Editing a minibinder against a COQ10 START domain protein

The target was Coenzyme Q-binding protein COQ10 START domain-containing protein.

Target sequence: MPVKKVEKNILVLHGADKMFELVDKVEDYPHFLPWYSKTEVIGRSGNELKARLFMDYMHVRQSFATHNRNIPGREIRMELLEGPFKTLRGTWKFIDLGDDMCKIEFNLEYDFSNAVLSALISPVFNHLSTTLVEAFVKEADRRYA

Starting binder sequence: MSKEEQIEEIVDQFIEIGKANGLPDSIVEREAKKARFLAEHGDIEEAGEARVERLFEIIEEHQ

A model of the two together, with the target as the first chain:
């Protein structure tokens, strides 16, 4: 099965540091990303985060855990820790443009463990991944406007 | 897991998703037959993904 990819690049009228902080605080996700029913921080140490994310969209329920390594204000690199994937790897880049603006580059690669999981979960996960950047921008607008 | 077993699992889960979201049995049965037919006659993963996406559209229209 070929690896699936999501690539999003967008100019944002909010600073890189603010967008980085918003994306890094996974604890807040259930408050504005309704398809995340719960998040659990396994641990934070230095510029690293381990967390489990619980998805619930249209009663399709699944969880997975990631290990994130940060370059503060600039990058979040995600790798799979545990979940129904053969592979899961992602990056967020926050490129400072000055004047309280940034460019967000989001890249995600994933492949589910088998065809049944791919058939059932991929539509949910693809929907979440392709709308994720816009959802963060909408929340930033709400918080910082 | 054989192709036939994969199709049965997908169809079973498809039915559960439809029912959990409040779709009438007649709609769930209709859509499950389409999902089974397309998975049997094509790529399981591709057919299953397309039918689950369609199921979500139907759920939204019903609610």
């Amino acid at each position: 099965m070929p690896v699936k990819k999501v690539e999003k690049n967008i100019l944002v009228l909010h600073g890189a540091d603010k967008m980085f902080e918003l994306v890094d605080k996974v604890e807040d996700y259930p408050h504005f990303l309704p398809w995340y029913s719960k998040t659990e921080v396994i641990g934070r140490s230095g510029n690293e985060l381990k967390a489990r994310l619980f998805m619930d969209y249209m009663h399709v329920r699944q969880s997975f855990a990631t290990h994130n390594r940060n370059i503060p204000g600039r990058e979040i690199r995600m790798e799979l820790l545990e979940g129904p994937f053969k592979t899961l790897r992602g990056t967020w880049k926050f490129i400072d443009l000055g004047d309280d603006m940034c460019k967000i580059e989001f890249n995600l690669e994933y492949d589910f463990s088998n065809a049944v999981l791919s058939a059932l979960i991929s539509p949910v996960f693809n929907h979440l991944s392709t709308t994720l950047v816009e959802a963060f921008v909408k929340e930033a607008d709400r918080r910082y406007a | 897991m054989s192709k036939e077993e994969q199709i049965e699992e997908i169809v079973d889960q498809f039915i559960e998703i439809g029912k959990a979201n409040g779709l009438p049995d007649s709609i769930v049965e209709r859509e499950a037959k389409k999902a089974r037919f397309l998975a049997e006659h094509g790529d399981i993963e591709e057919a299953g993904e397309a039918r689950v996406e369609r199921l979500f559209e139907i759920i939204e229209e019903h609610q």

Every statement about binding rests on a prediction, with structures and outcomes alike computed rather than measured.

1. The first edit was F56->W, in binder helix 3, where F56 lay against target Y57, M58, V60 and V124. Per the model, F56->W probably lowered affinity for the target sharply. No reliable bound arrangement emerged, suggesting that the larger indole ring did not fit this hydrophobic patch. The starting sequence remained the working design.

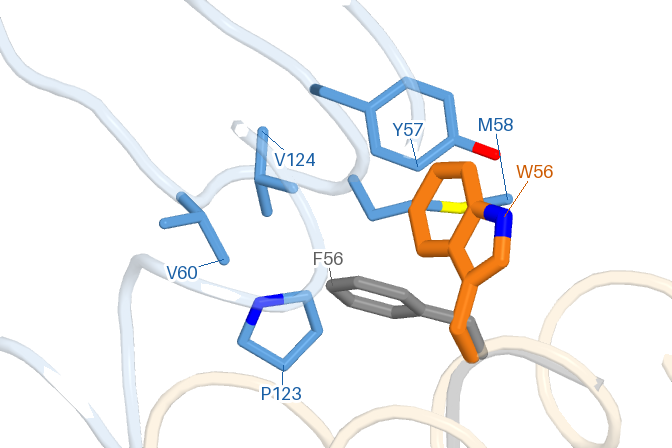
F56->W overlaid on the earlier pose, with the old side chain gray, the new one orange, and target Y57, M58, V60, P123 and V124 blue. Throughout, dashed lines are the polar contacts of just the one model drawn; the description keeps to bonds found in a majority of the models.

2. E8->D/F56->L shortened a helix 1 residue with no stable target contact and replaced the same aromatic ring. With both installed, the design was predicted to be a superior binder. D8 stayed off the target, while L56 rested on target M58. A smaller hydrophobic side chain may have seated more easily, though this trial could not separate the edits. Both entered the working design.

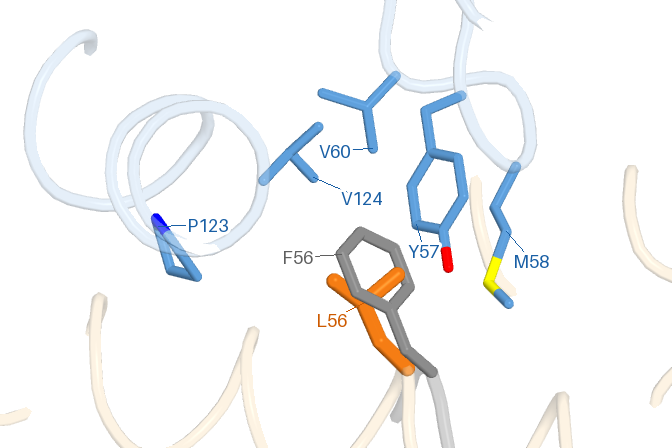
F56->L beside target Y57, M58, V60, P123 and V124.

3. E49->I/E53->R changed two acidic residues in helix 3. Binder E49 had formed a salt bridge with target K4, hydrogen-bonded to S118 and touched A119, S122 and P123; binder E53 only grazed target P123. Predicted engagement of the target waned greatly, and the variant could not be placed with confidence. Losing the polar bonds of E49 was a plausible cause, but the charge reversal at position 53 may also have mattered.

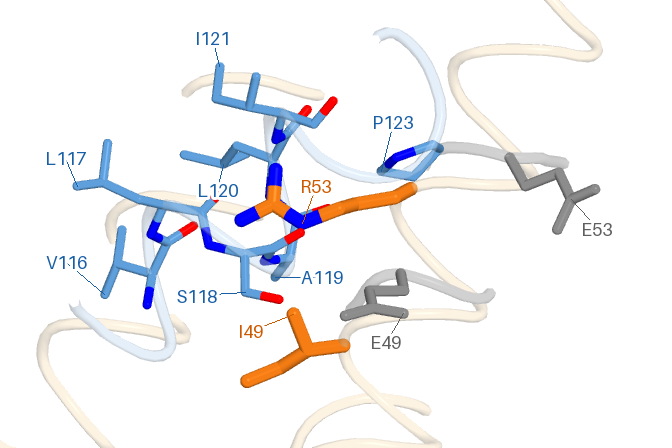
E49->I/E53->R overlaid on the earlier pose, near target V116 through I121 and P123.

4. I44->V trimmed a helix 3 residue that brushed target A119. Once it was introduced, the modelled interaction strengthened. V44 made no consistent target contact, so the contacts did not explain the gain. The edit joined the working design.

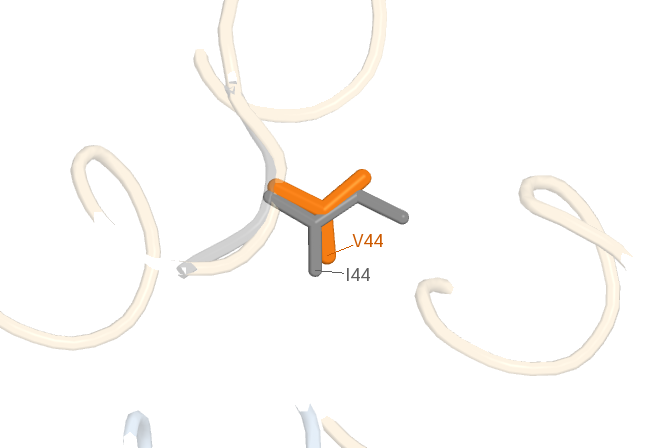
I44->V, with no target residue close enough to draw.

5. V28->T put a hydroxyl on a helix 2 residue outside the interface. With this edit, the binder was expected to bind less tightly. T28 also stayed off the target, although binder E60 now met target M58. The added polarity may have disturbed the binder's own packing, and V28 was kept.

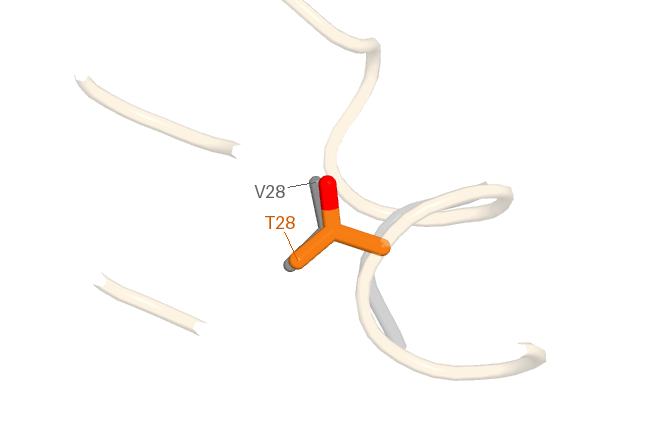
V28->T, with no target residue within drawing range.

6. E45->G removed a helix 3 side chain that touched target M1, A115 and S118 and hydrogen-bonded to S118. Per the model, the edit probably lowered affinity. G45 only skimmed target A115 and A119, while binder E60 gained contact with target M58. The lost bond and packing likely contributed, perhaps along with glycine's poor support for a helix.

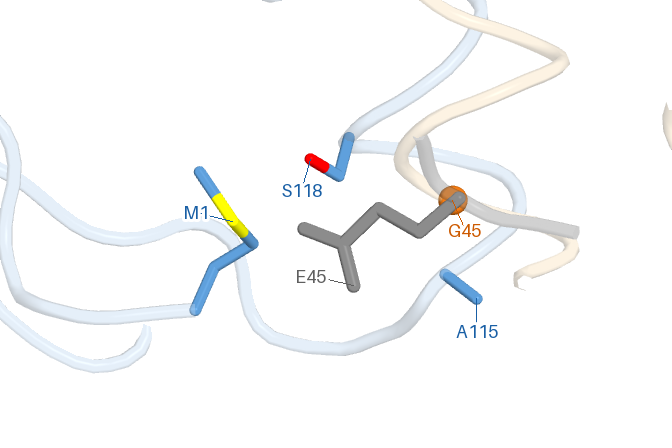
E45->G beside target M1, A115 and S118.

7. Q6->K placed a positive charge in helix 1, where Q6 leaned on target V116. With lysine installed, the design was predicted to be an inferior binder. K6 still touched V116, so the charge seemed a likelier cause than lost packing.

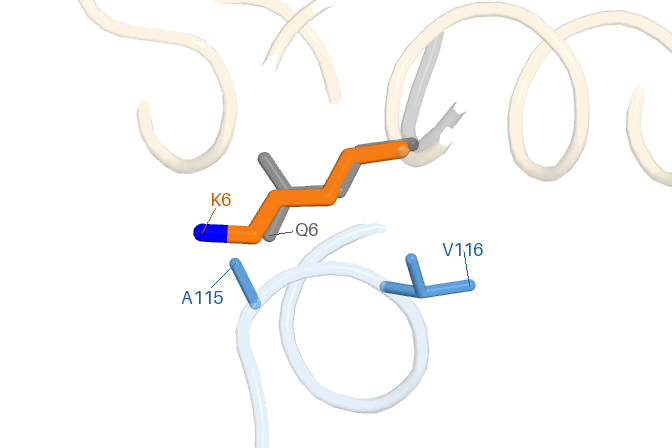
Q6->K beside target A115 and V116.

8. I10->W/V52->F enlarged two hydrophobic residues: I10 in helix 1 had touched target V116 and A119, and V52 in helix 3 had touched target L120 and P123. Computed engagement of the target waned markedly. W10 shifted to target A119 and L120, and F52 additionally reached target V60. Binder E60 picked up target M58, while binder E49 lost target S122. The rings may have wedged a close-fitting interface out of position, though neither edit was tested alone.

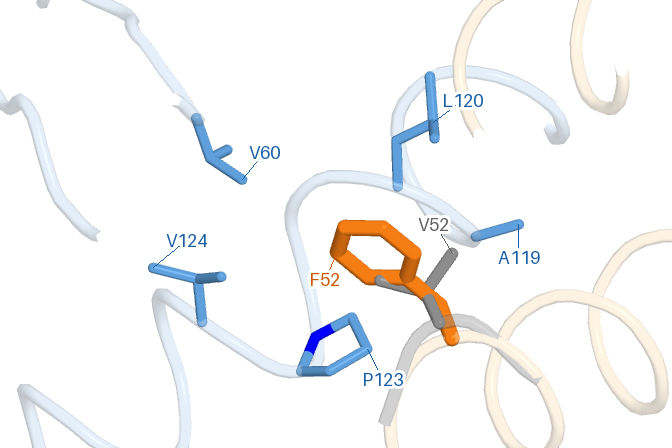
V52->F among target V60, A119, L120, P123 and V124.

9. Q6->E gave a negative charge to the helix 1 residue resting on target V116. Once it was introduced, the predicted interaction persisted essentially unaltered. E6 kept that contact, and binder E60 met target M58. Glutamate's resemblance to glutamine in shape probably let it serve equally well. The working design retained Q6.

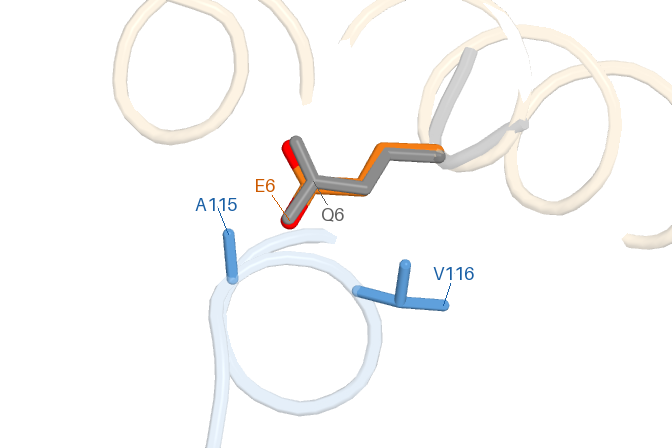
Q6->E next to target A115 and V116.

10. Q6->R replaced the same glutamine, beside target V116, with a long cationic side chain. With arginine, the binder was expected to bind far less tightly, and no dependable complex was obtained. Together with lysine and glutamate, this suggested that the site disfavored positive charge, especially on a bulky group, although the contacts revealed no repelling partner.

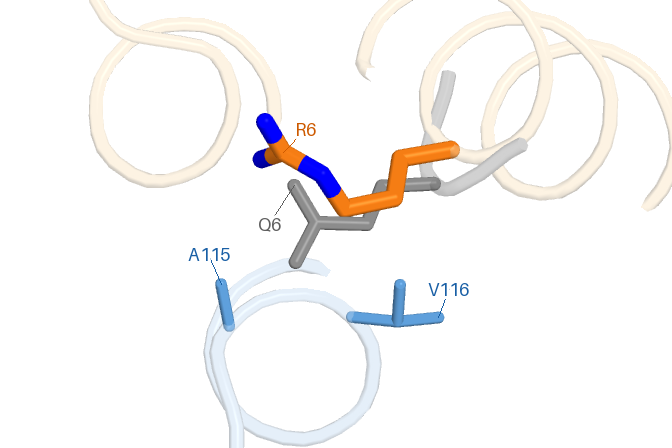
Q6->R near target A115 and V116.

11. E60->Q neutralized a residue late in helix 3 that made only glancing contact with target M58. Per the model, the edit probably did not alter affinity appreciably. Q60 settled against M58, but this peripheral contact apparently added little, and the edit was not carried forward.

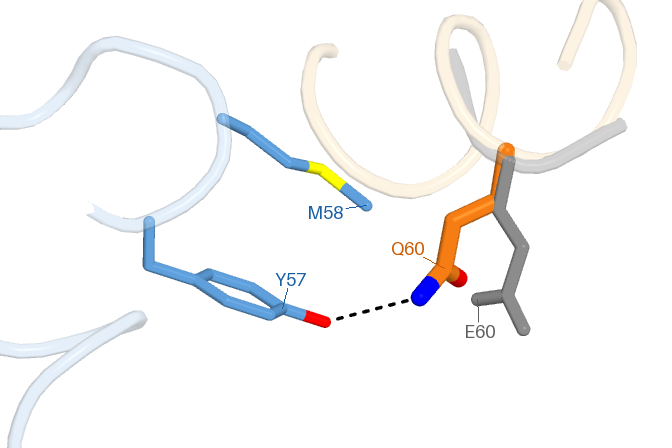
E60->Q beside target Y57 and M58.

12. N21->Y/I59->L changed two binder residues that touched target M58, with N21 in helix 1 also hydrogen-bonding to its backbone and I59 approaching from helix 3. With both installed, the design was predicted to be a greatly inferior binder. It had no convincing placement on the target. Loss of the backbone bond was a likely reason, but the paired edits left the cause open.

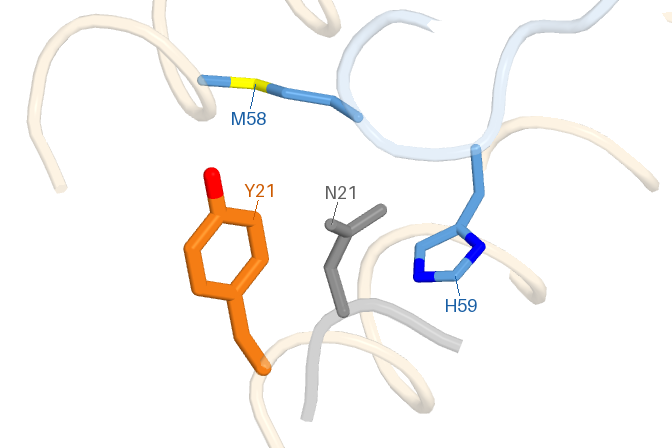
N21->Y overlaid on the earlier pose, near target M58 and H59.

13. V52->K introduced a charge where the helix 3 valine nestled against target L120 and P123. Modelled engagement waned severely, leaving no trustworthy bound structure. Burying lysine against these nonpolar residues would probably strip water from its charge without supplying a partner.

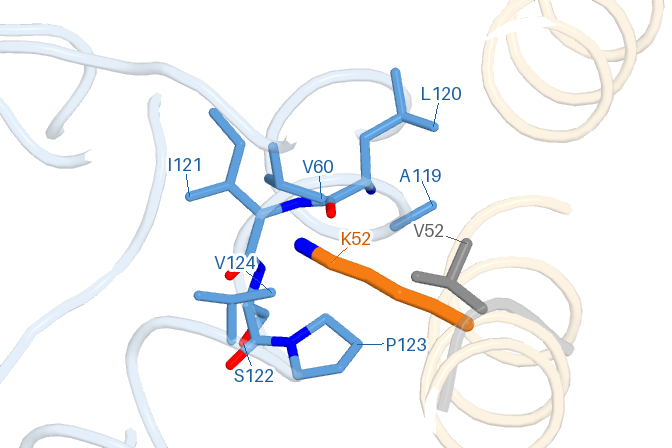
V52->K overlaid on the earlier pose, among target V60 and A119 through V124.

14. L56->G removed the side chain that touched target M58 and V124 in the working design. Once it was introduced, the computed interaction weakened drastically, and no binding mode was well supported. Glycine likely left the hydrophobic patch uncovered and may have loosened helix 3.

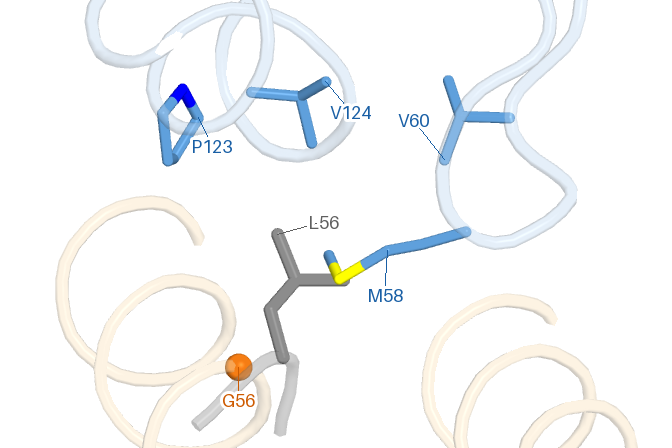
L56->G beside target M58, V60, P123 and V124.

15. L56->F restored the original residue at that site against target M58 and V124. With phenylalanine, the binder was expected to bind less tightly. F56 additionally reached target V60 and P123, and binder E60 met target M58, so broader contact did not mean better predicted binding. This reversal isolated a benefit of leucine, which seemed large enough to cover the patch without the crowding of a ring.

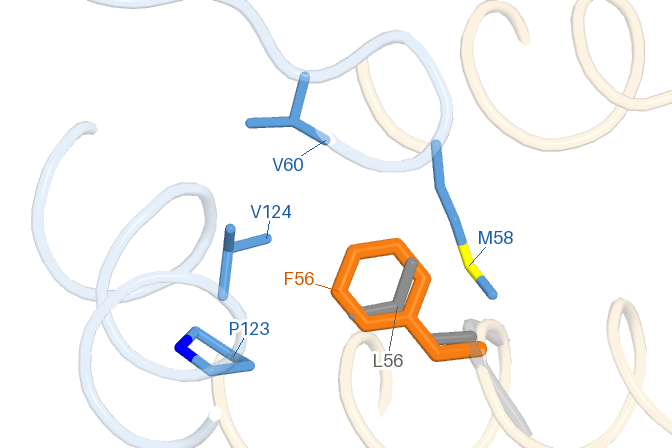
L56->F beside target M58, V60, P123 and V124.

16. F14->P replaced a helix 1 residue that lightly touched target L120. Per the model, the edit probably lowered affinity steeply, and the binder could not be positioned reliably. Proline lacks the backbone NH needed for helical hydrogen bonding, so it likely distorted a helix bearing much of the interface.

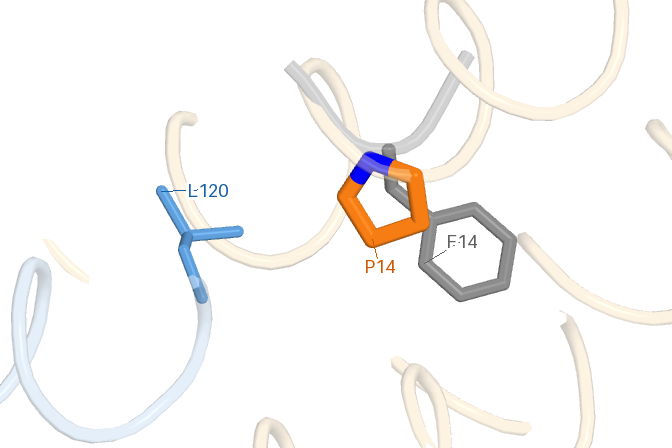
F14->P near target L120.

17. N21->Y, now alone, replaced the asparagine bonded to the backbone of target M58. With tyrosine installed, the design was predicted to be a far inferior binder, again without a credible complex. This edit was therefore sufficient for a loss like that in trial 12, probably because the bulky ring could not reproduce the short amide's hydrogen bond. The effect of I59->L remained unknown.

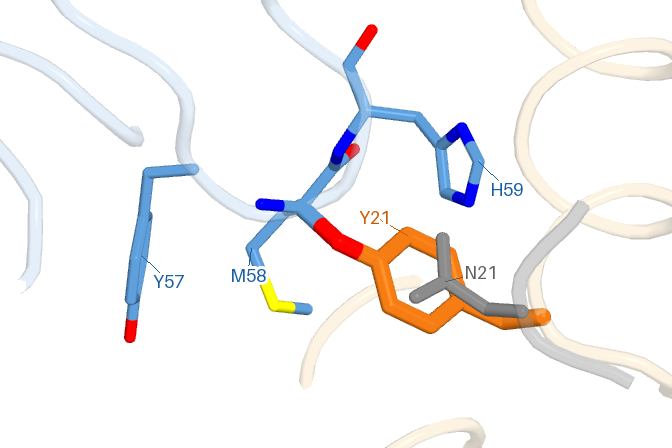
N21->Y beside target Y57, M58 and H59.

18. S26->D/G48->S altered S26 in helix 2, which had no lasting target contact, and G48 in helix 3, which grazed target A119. Predicted engagement of the target waned. D26 stayed off the target and S48 still only grazed A119, so the contacts neither explained the loss nor assigned it to one edit.

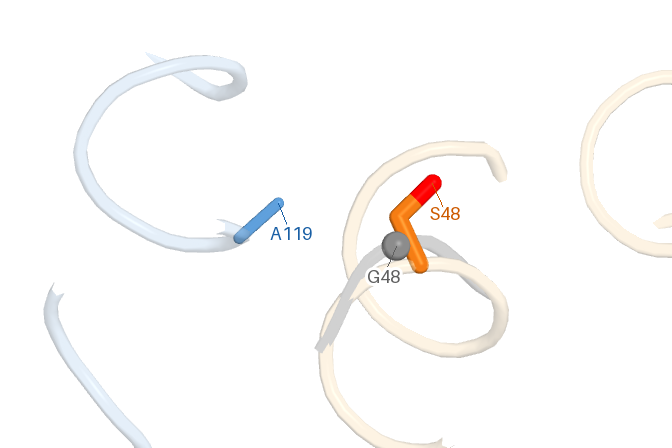
G48->S near target A119.

19. A39->I enlarged a helix 2 residue with no regular target contact. Once it was introduced, the modelled interaction strengthened. I39 also lay outside the interface; it may have improved packing within the binder, but the contacts offered no explanation. The edit entered the working design.

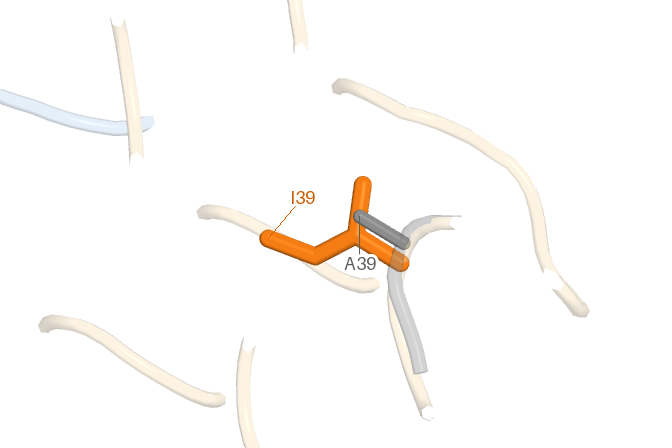
A39->I, with no target residue near enough to show.

The best design carried E8->D/A39->I/I44->V/F56->L and was predicted to bind far better than the starting sequence, with a confidently modelled interface.

Final binder sequence: MSKEEQIDEIVDQFIEIGKANGLPDSIVEREAKKARFLIEHGDVEEAGEARVERLLEIIEEHQ

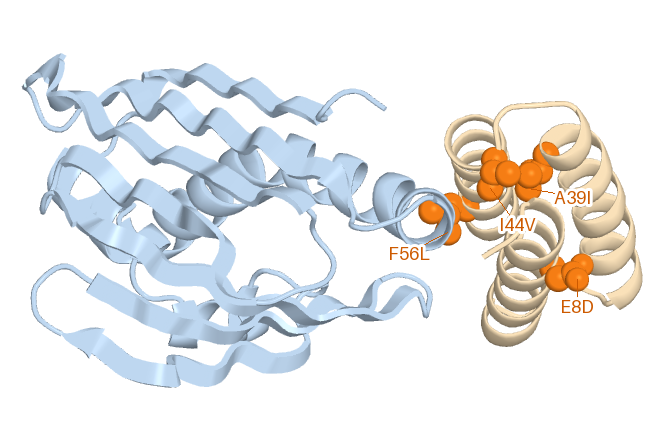
The whole final complex, with the target pale blue, the binder pale orange and side chains that differ from the start as orange spheres.

The predictions favored a closely fitted hydrophobic face on binder helices 1 and 3: I10 against target V116 and A119, I17 against target V60, V52 against target L120 and P123, and L56 and I59 against target M58. Moderate aliphatic side chains appeared to suit this surface, most clearly at binder position 56, where leucine outperformed phenylalanine and glycine.

They also favored keeping the polar anchors: binder N21 bonded to the target M58 backbone, binder E45 and E49 bonded to target S118, and E49 paired with target K4, though E49 was never edited alone. Binder positions 6 and 60 accepted either glutamine or glutamate, and I39 and V44 helped without steady target contact. The models argued against positive charge at binder positions 6 and 52, tryptophan at 56, paired aromatic rings at 10 and 52, tyrosine at 21, glycine at 45 or 56, and proline at 14.